A phenylalanine sits in a cysteine-containing loop of transcription factor E from Candidatus Woesearchaeota archaeon, offering an aromatic ring for a binder to pack against. The site also takes in a helix bearing lysine and arginine side chains.

Target sequence: MTKKTSKRNRKVRRVKTGIQRLSSKLTQSIVSQSIGEEAMPVVEYLKGKRDISEFQIAKKIRAEVGFVRKMLYALQNHNLVTYFRKKDREKGWYISYWTFNQKGVPELALSIKRNRLQMLKERLKNEQKHEGLFYICPQFCSRMEFEKATEVDFRCPECGKPLQHQDNGKTIERIKENIMEMEQEKAVA

Starting binder, a 67-residue minibinder: MSEEEKKIFEEILAILRKHGITSLADFARQYRSPKKFTEEEKELFYKQYIENGDYSFIMDVIEEASK

Co-folded model of the target and the binder:
Amino acid sequence: MTKKTSKRNRKVRRVKTGIQRLSSKLTQSIVSQSIGEEAMPVVEYLKGKRDISEFQIAKKIRAEVGFVRKMLYALQNHNLVTYFRKKDREKGWYISYWTFNQKGVPELALSIKRNRLQMLKERLKNEQKHEGLFYICPQFCSRMEFEKATEVDFRCPECGKPLQHQDNGKTIERIKENIMEMEQEKAVA
Amino acid sequence: MSEEEKKIFEEILAILRKHGITSLADFARQYRSPKKFTEEEKELFYKQYIENGDYSFIMDVIEEASK
Repeated sequence: MTKKTSKRNRKVRRVKTGIQRLSSKLTQSIVSQSIGEEAMPVVEYLKGKRDISEFQIAKKIRAEVGFVRKMLYALQNHNLVTYFRKKDREKGWYISYWTFNQKGVPELALSIKRNRLQMLKERLKNEQKHEGLFYICPQFCSRMEFEKATEVDFRCPECGKPLQHQDNGKTIERIKENIMEMEQEKAVA
Repeated sequence: MSEEEKKIFEEILAILRKHGITSLADFARQYRSPKKFTEEEKELFYKQYIENGDYSFIMDVIEEASK
């Protein structure tokens, strides 16, 4: 049974198509999370288009060119657009033409996931270093390990209330669960 | 996360979104402020943060609220 070659090629094409549909929802989420919802009109107009000037974008979405430029530069910083500049031979200046980089979306999603995973691992190390020895303000102003709590005589430096002992066993378990879930996610990779 | 924990998660998330809270520092400021949270809401937060000792739980809710 040798169905791997033809099926793998068709599966790659299906994955690309499925990634495009998933990319629409993922694109909205990633752009809103990374830049803000105000960038979405620019992204939606660029969808399915190539080499669009910032002036045309501004006209079509009825926005100021300065705002459009700000959004395009933010998108570029996240590798979500590409551009080229072409000299207008009649006027002698360069015009920038923009294209949405759909392949940048999963790359940015992976970067965000990697950064969150790194942050969780750092939190876990800190919790395990001080296992069982945390103190928290009942007004949520501060949380510290035992050594620091002795330096403030077990009183919150912000509100003055007595710090309460917090066993961090459940906190450690939650962080481990979050890490495990994220490491087992493979759909976006 | 158990079904009970999921319900508490969504309840706290709704409260944080109602007040526009997207950071732990802002949560602490509003928790200290008079009349920002009802006594029932304060009791829910205290139970989850202090009594249960699951500090990561509420950090997870705040992170979700920031999205």

All structures and outcomes here were computed, with each swap judged from a predicted complex and nothing measured.

At the start, the binder's second and third helices surrounded that ring, the target's Phe140, while its first and fourth helices reached the target's Arg174. Each step was made on the best design so far, called the baseline, and compared with it.

## Step 1: E5N

With E5N, the design was far less likely to bind, by the model. Glu5, in the binder's first helix, had formed a salt bridge with the target's Arg174. Asparagine is shorter and uncharged, so it probably could not replace that attraction, although no reliable pose emerged to inspect.

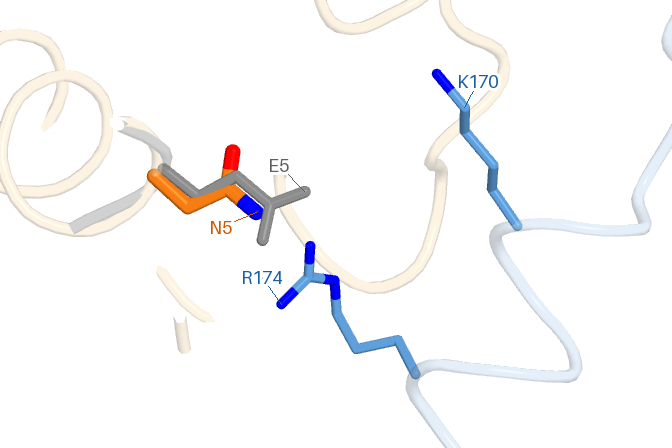
E5N near the target's Lys170 and Arg174, with the old side chain gray, the new one orange and target residues blue. In every panel, a dashed line is a polar contact in that particular model; the discussion ignores those that don't recur across predictions.

## Step 2: A28S

A28S strengthened predicted binding and became the baseline. Ala28, in the binder's second helix, had simply rested against the target's Phe140. Serine kept that contact and added hydrogen bonds to the target backbone at Gln139 and Cys141, so its small hydroxyl appeared to suit the loop's edge. The binder's Arg32 also gained a salt bridge with the target's Glu158.

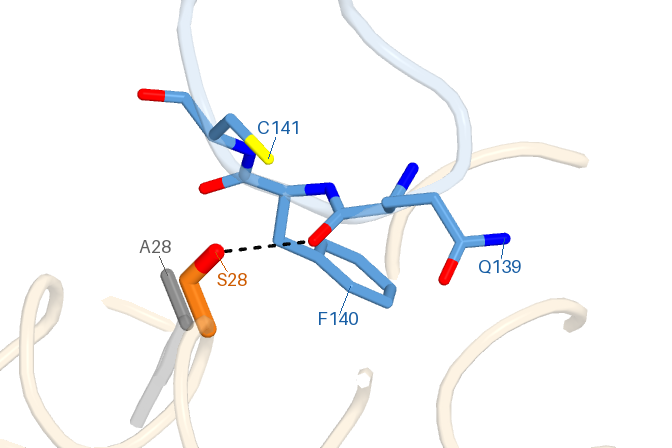
A28S beside the target's Gln139, Phe140 and Cys141.

## Step 3: E5I

The swap E5I was expected to hurt badly. Where the binder's glutamate had paired with the target's Arg174, isoleucine only grazed it. A branched hydrocarbon offers nothing to a positive charge, which likely explained the loss.

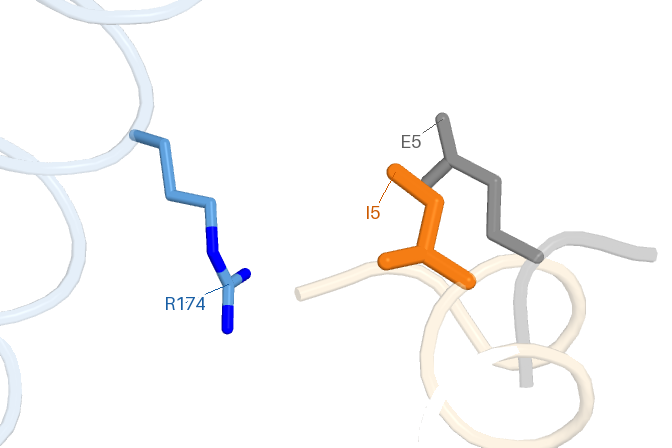
E5I next to the target's Arg174.

## Step 4: F45H

Predicted binding was much weaker after F45H. Phe45, in the binder's third helix, had made only slight contact with the target's Phe140, too little to explain the result. The variant could not be placed with confidence; perhaps the more polar histidine disturbed the binder's own packing.

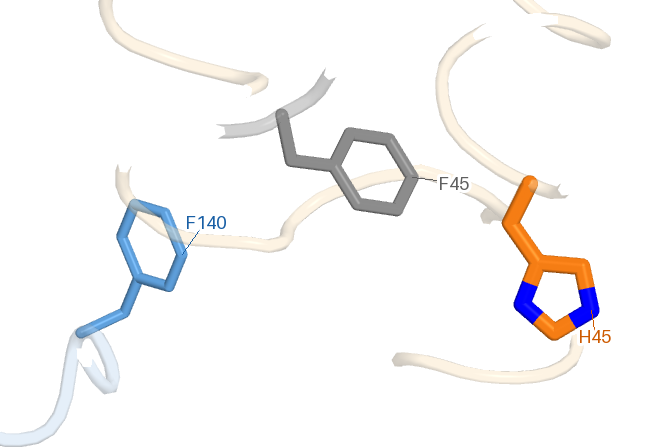
F45H near the target's Phe140, with the variant overlaid on the earlier design's pose.

## Step 5: S56A

S56A made the design more likely to bind, by the model, and was carried forward. Ser56, in the binder's fourth helix, had lain against the target's Arg174. Alanine touched both Arg174 and Thr171, although the binder's Asp54 stopped packing against the arginine. A small, nonpolar, helix-favoring residue plausibly fitted this close approach better than a hydroxyl.

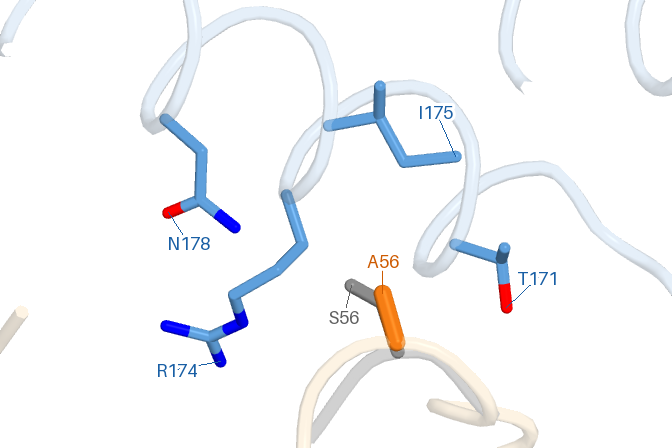
S56A among the target's Thr171, Arg174, Ile175 and Asn178.

## Step 6: Y55W

Y55W left predicted binding about the same and was not kept. In the binder's fourth helix, tryptophan preserved tyrosine's contact with the target's Arg143 and its backbone hydrogen bond to Thr171. It traded packing on Thr171 for packing on Ile136, apparently an even exchange.

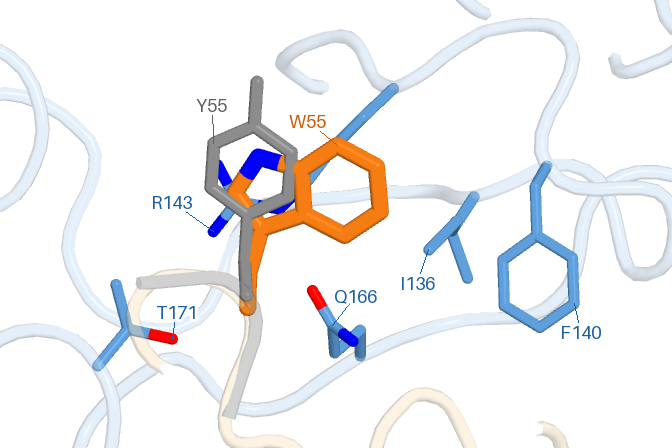
Y55W with the target's Ile136, Phe140, Arg143, Gln166 and Thr171.

## Step 7: K67R

K67R was expected neither to help nor to hurt, so the baseline stood. Neither lysine nor arginine at the binder's tail held a lasting contact with the target. The binder's Asp54 regained its packing against the target's Arg174, without evident benefit.

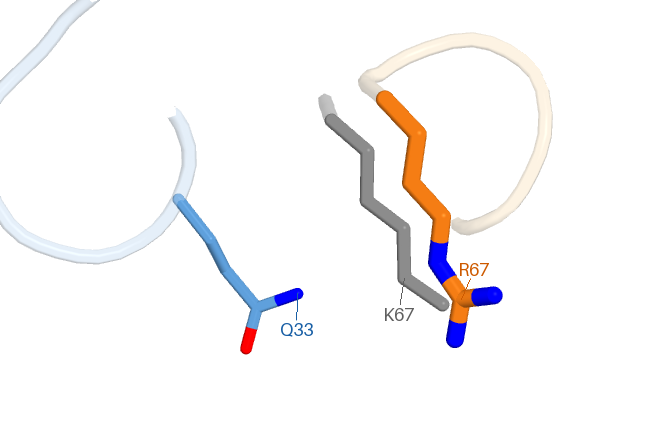
K67R shown with the target's Gln33.

## Step 8: L24R, Y31N, D54T and E63A

Together, L24R, Y31N, D54T and E63A made predicted binding far weaker, and left no dependable pose. The binder's Leu24 had brushed the target's Phe140, and Tyr31 had covered Gln139 and Phe140. The binder's Asp54 and Glu63 had formed salt bridges with the target's Arg174 and Arg116, respectively. Nonpolar packing and charge pairing were removed at once, so no single swap could be blamed.

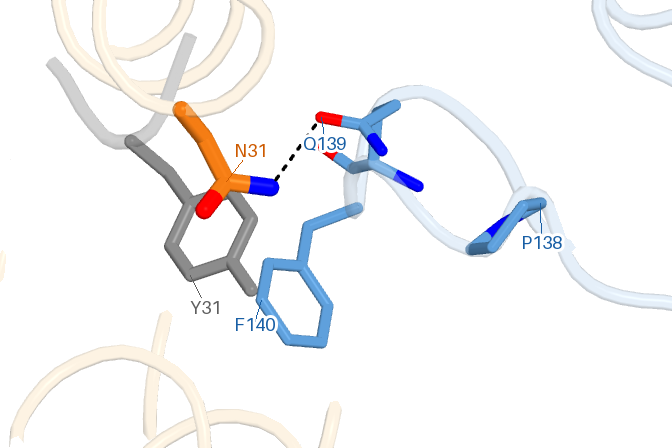
Y31N beside the target's Pro138, Gln139 and Phe140.

## Step 9: E5L, L24F, F57N and E63H

The combination of E5L, L24F, F57N and E63H was expected to hurt greatly. Leucine lost the salt bridges that the binder's Glu5 had by then formed with the target's Lys170 and Arg174, and His63 kept only packing against the target's Arg116. The binder's Phe24 gained contact with the target's Phe140, while position 57 still only skimmed Arg174. Losing Glu5 was a likely contributor, given the earlier single swaps, but was not isolated here.

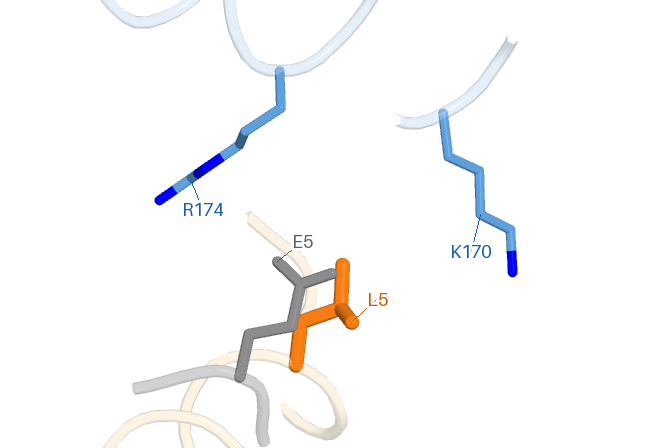
E5L near the target's Lys170 and Arg174.

## Step 10: N52E

N52E made no clear difference to predicted binding and was set aside. Asn52, in the binder's third helix, had hardly reached the target's Lys170, whereas glutamate formed a salt bridge with it. The pair may have gained little because water competes well for exposed charges.

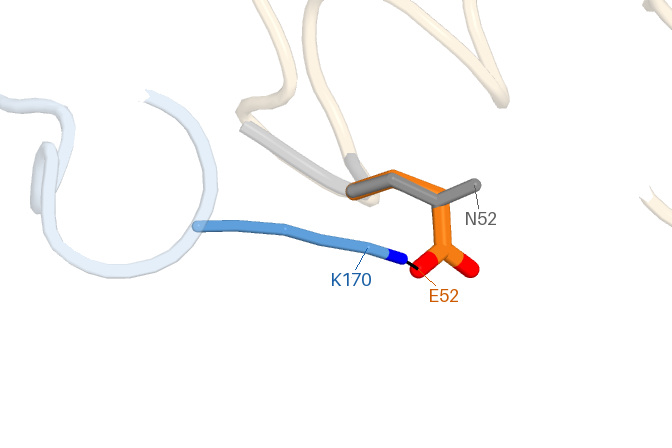
N52E next to the target's Lys170.

## Step 11: E5R

By the model, E5R left the design much less likely to bind. The binder's salt bridges to the target's Lys170 and Arg174 gave way to a positive charge close to Arg174, and the binder's Asp54 and Ala56 lost some packing. Polar, nonpolar and positive replacements had now all fared poorly, suggesting that this position needed its negative charge.

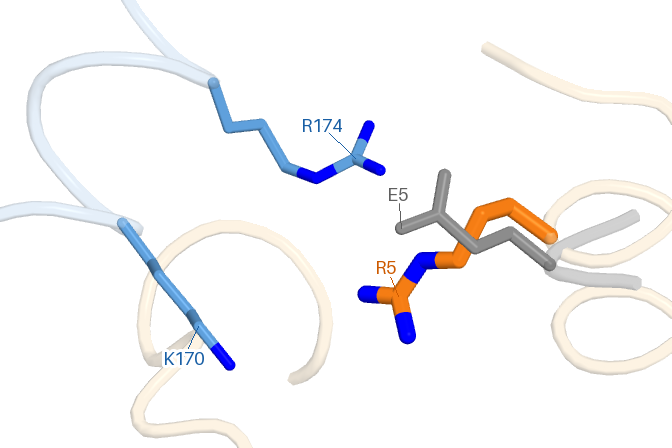
E5R facing the target's Lys170 and Arg174.

## Step 12: Y49F, Y55F, F57L and E63K

Predicted binding held roughly level with Y49F, Y55F, F57L and E63K, and none was retained. The binder's Phe49 still met the target's Phe140, and Phe55 still met Arg143. Both kept their backbone hydrogen bonds, suggesting that the tyrosine hydroxyls were dispensable.

The binder's Leu57 packed more fully against the target's Arg174, while Lys63 replaced a salt bridge to Arg116 with like charges. The binder's Glu5 also lost its bridge to Arg174, so that particular pairing was not always required. Gains and losses may have cancelled.

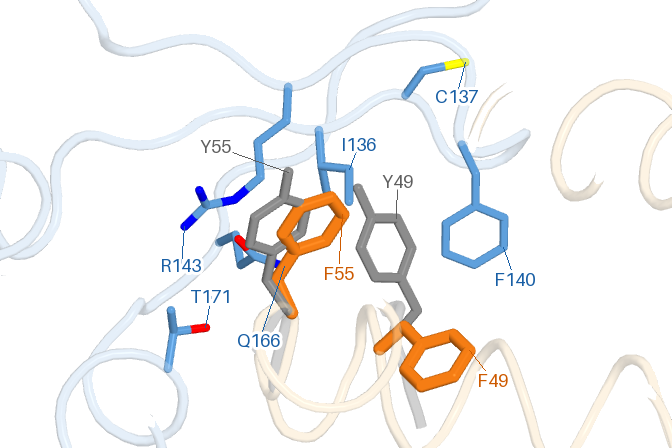
Y55F and Y49F with the target's Ile136, Cys137, Phe140, Arg143, Gln166 and Thr171.

## Step 13: Y46N

After Y46N, the design was about as likely to bind as before, by the model, and the baseline stayed. Tyr46, in the binder's third helix, had lightly touched the target's Pro138, Phe140 and Gln164; asparagine grazed only Phe140. The ring seemed to contribute little at this edge.

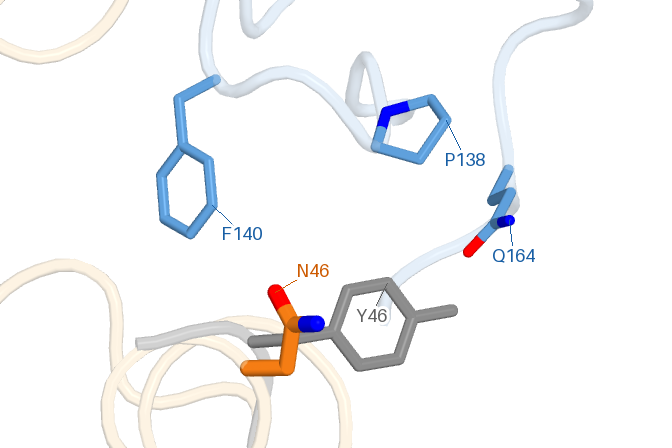
Y46N near the target's Pro138, Phe140 and Gln164.

## Step 14: E10D, I50V, M59L and K67R

E10D, I50V, M59L and K67R were jointly expected to help, and all entered the baseline. In the binder's third helix, Val50 lay against the target's Pro138, where isoleucine had met Ile136. In the fourth, Leu59 packed against the target's Arg123, which methionine had only brushed.

The binder's position 10 stayed clear of the target, and Arg67 came near the like-charged target Arg116. K67R alone had been neutral, so the altered nonpolar packing was a plausible source of the gain, though neither I50V nor M59L was tested separately.

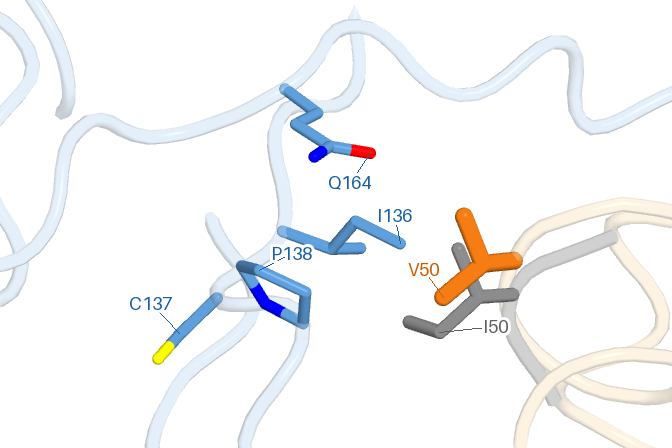
I50V among the target's Ile136, Cys137, Pro138 and Gln164.

## Step 15: Y46F

Y46F left predicted binding essentially unchanged and was not adopted. Removing the hydroxyl ended the binder's faint contact with the target's Gln164, while the ring still skirted Pro138 and Phe140. As with asparagine, this position appeared permissive.

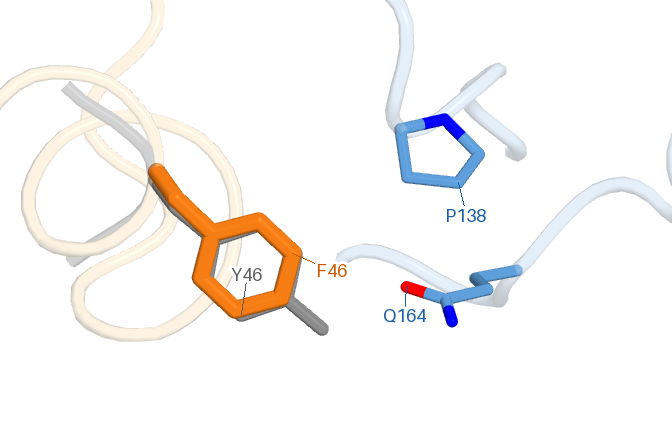
Y46F beside the target's Pro138 and Gln164.

## Step 16: Y49L

Predicted binding was weaker with Y49L. Tyr49, in the binder's third helix, had packed against the target's Ile136 and Phe140. Leucine kept the Phe140 contact and the backbone hydrogen bond to Gln166, but lost Ile136. The binder's Ser28 and Phe45 also slipped off Phe140, although Val50 moved onto it. Since phenylalanine had been tolerated within a group of swaps, an aromatic ring probably filled this space better.

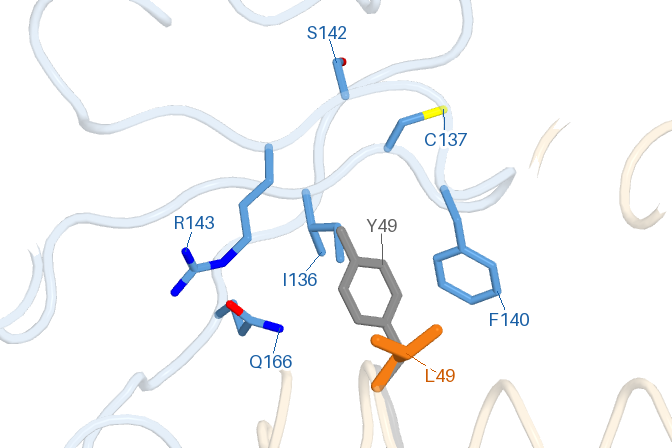
Y49L with the target's Ile136, Cys137, Phe140, Ser142, Arg143 and Gln166.

## Step 17: F27L, G53S, Y55D and F57E

With F27L, G53S, Y55D and F57E, the design became far less likely to bind, by the model, and had no trustworthy pose. The binder's Phe27, Tyr55 and Phe57 had packed against the target's Phe140, Arg143 and Arg174, respectively, and Gly53 had made a backbone hydrogen bond to the target's Thr171. Losing the rings or constraining the glycine turn could each have mattered. Adding acids near arginines evidently did not compensate.

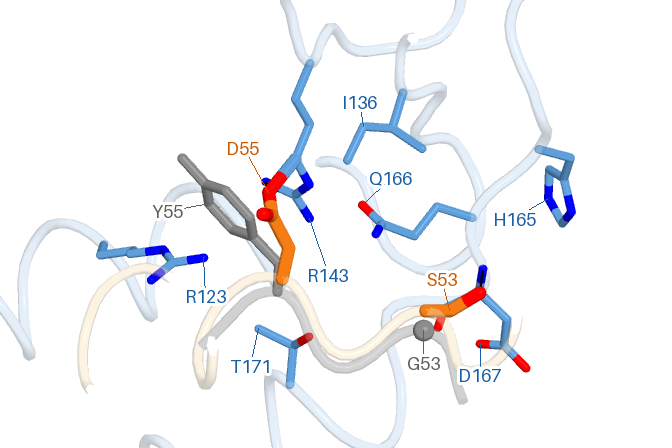
Y55D and G53S with the target's Arg123, Ile136, Arg143, His165, Gln166, Asp167 and Thr171.

## What the predictions favored

The best design came from step 14 and carried E10D, A28S, I50V, S56A, M59L and K67R. Its predicted binding was far stronger than the starting binder's, with a confidently modelled interface.

Final sequence: MSEEEKKIFDEILAILRKHGITSLADFSRQYRSPKKFTEEEKELFYKQYVENGDYAFILDVIEEASR

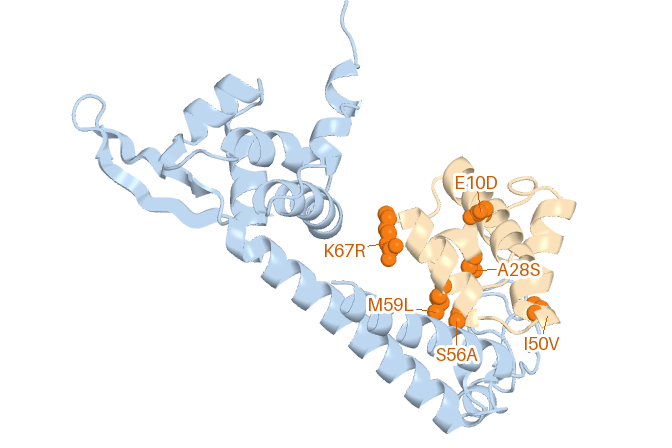
The final complex, with the target pale blue, the binder pale orange and side chains that differ from the start as orange spheres.

The predictions favored an aromatic enclosure for the target's Phe140, supplied by the binder's Phe27, Tyr31, Phe45 and Tyr49, with single swaps supporting the choices at 45 and 49. Beside it, they favored serine at binder position 28 to hydrogen-bond with the loop backbone.

Along the target's basic helix, they favored glutamate at binder position 5, facing Lys170 and Arg174, and alanine at 56, against Thr171. The binder's Gly53 and Asp54 also held this helix, though neither was tested alone. Each aromatic residue tried at binder position 55 was tolerated against the target's Arg143. Val50 and Leu59 were supported only as part of a group, while binder positions 46, 52 and 67 were indifferent to the single swaps tried.

The changes to avoid, by the model, were removing or reversing the charge at binder position 5, putting histidine at 45 or leucine at 49, and stripping several interface rings at once.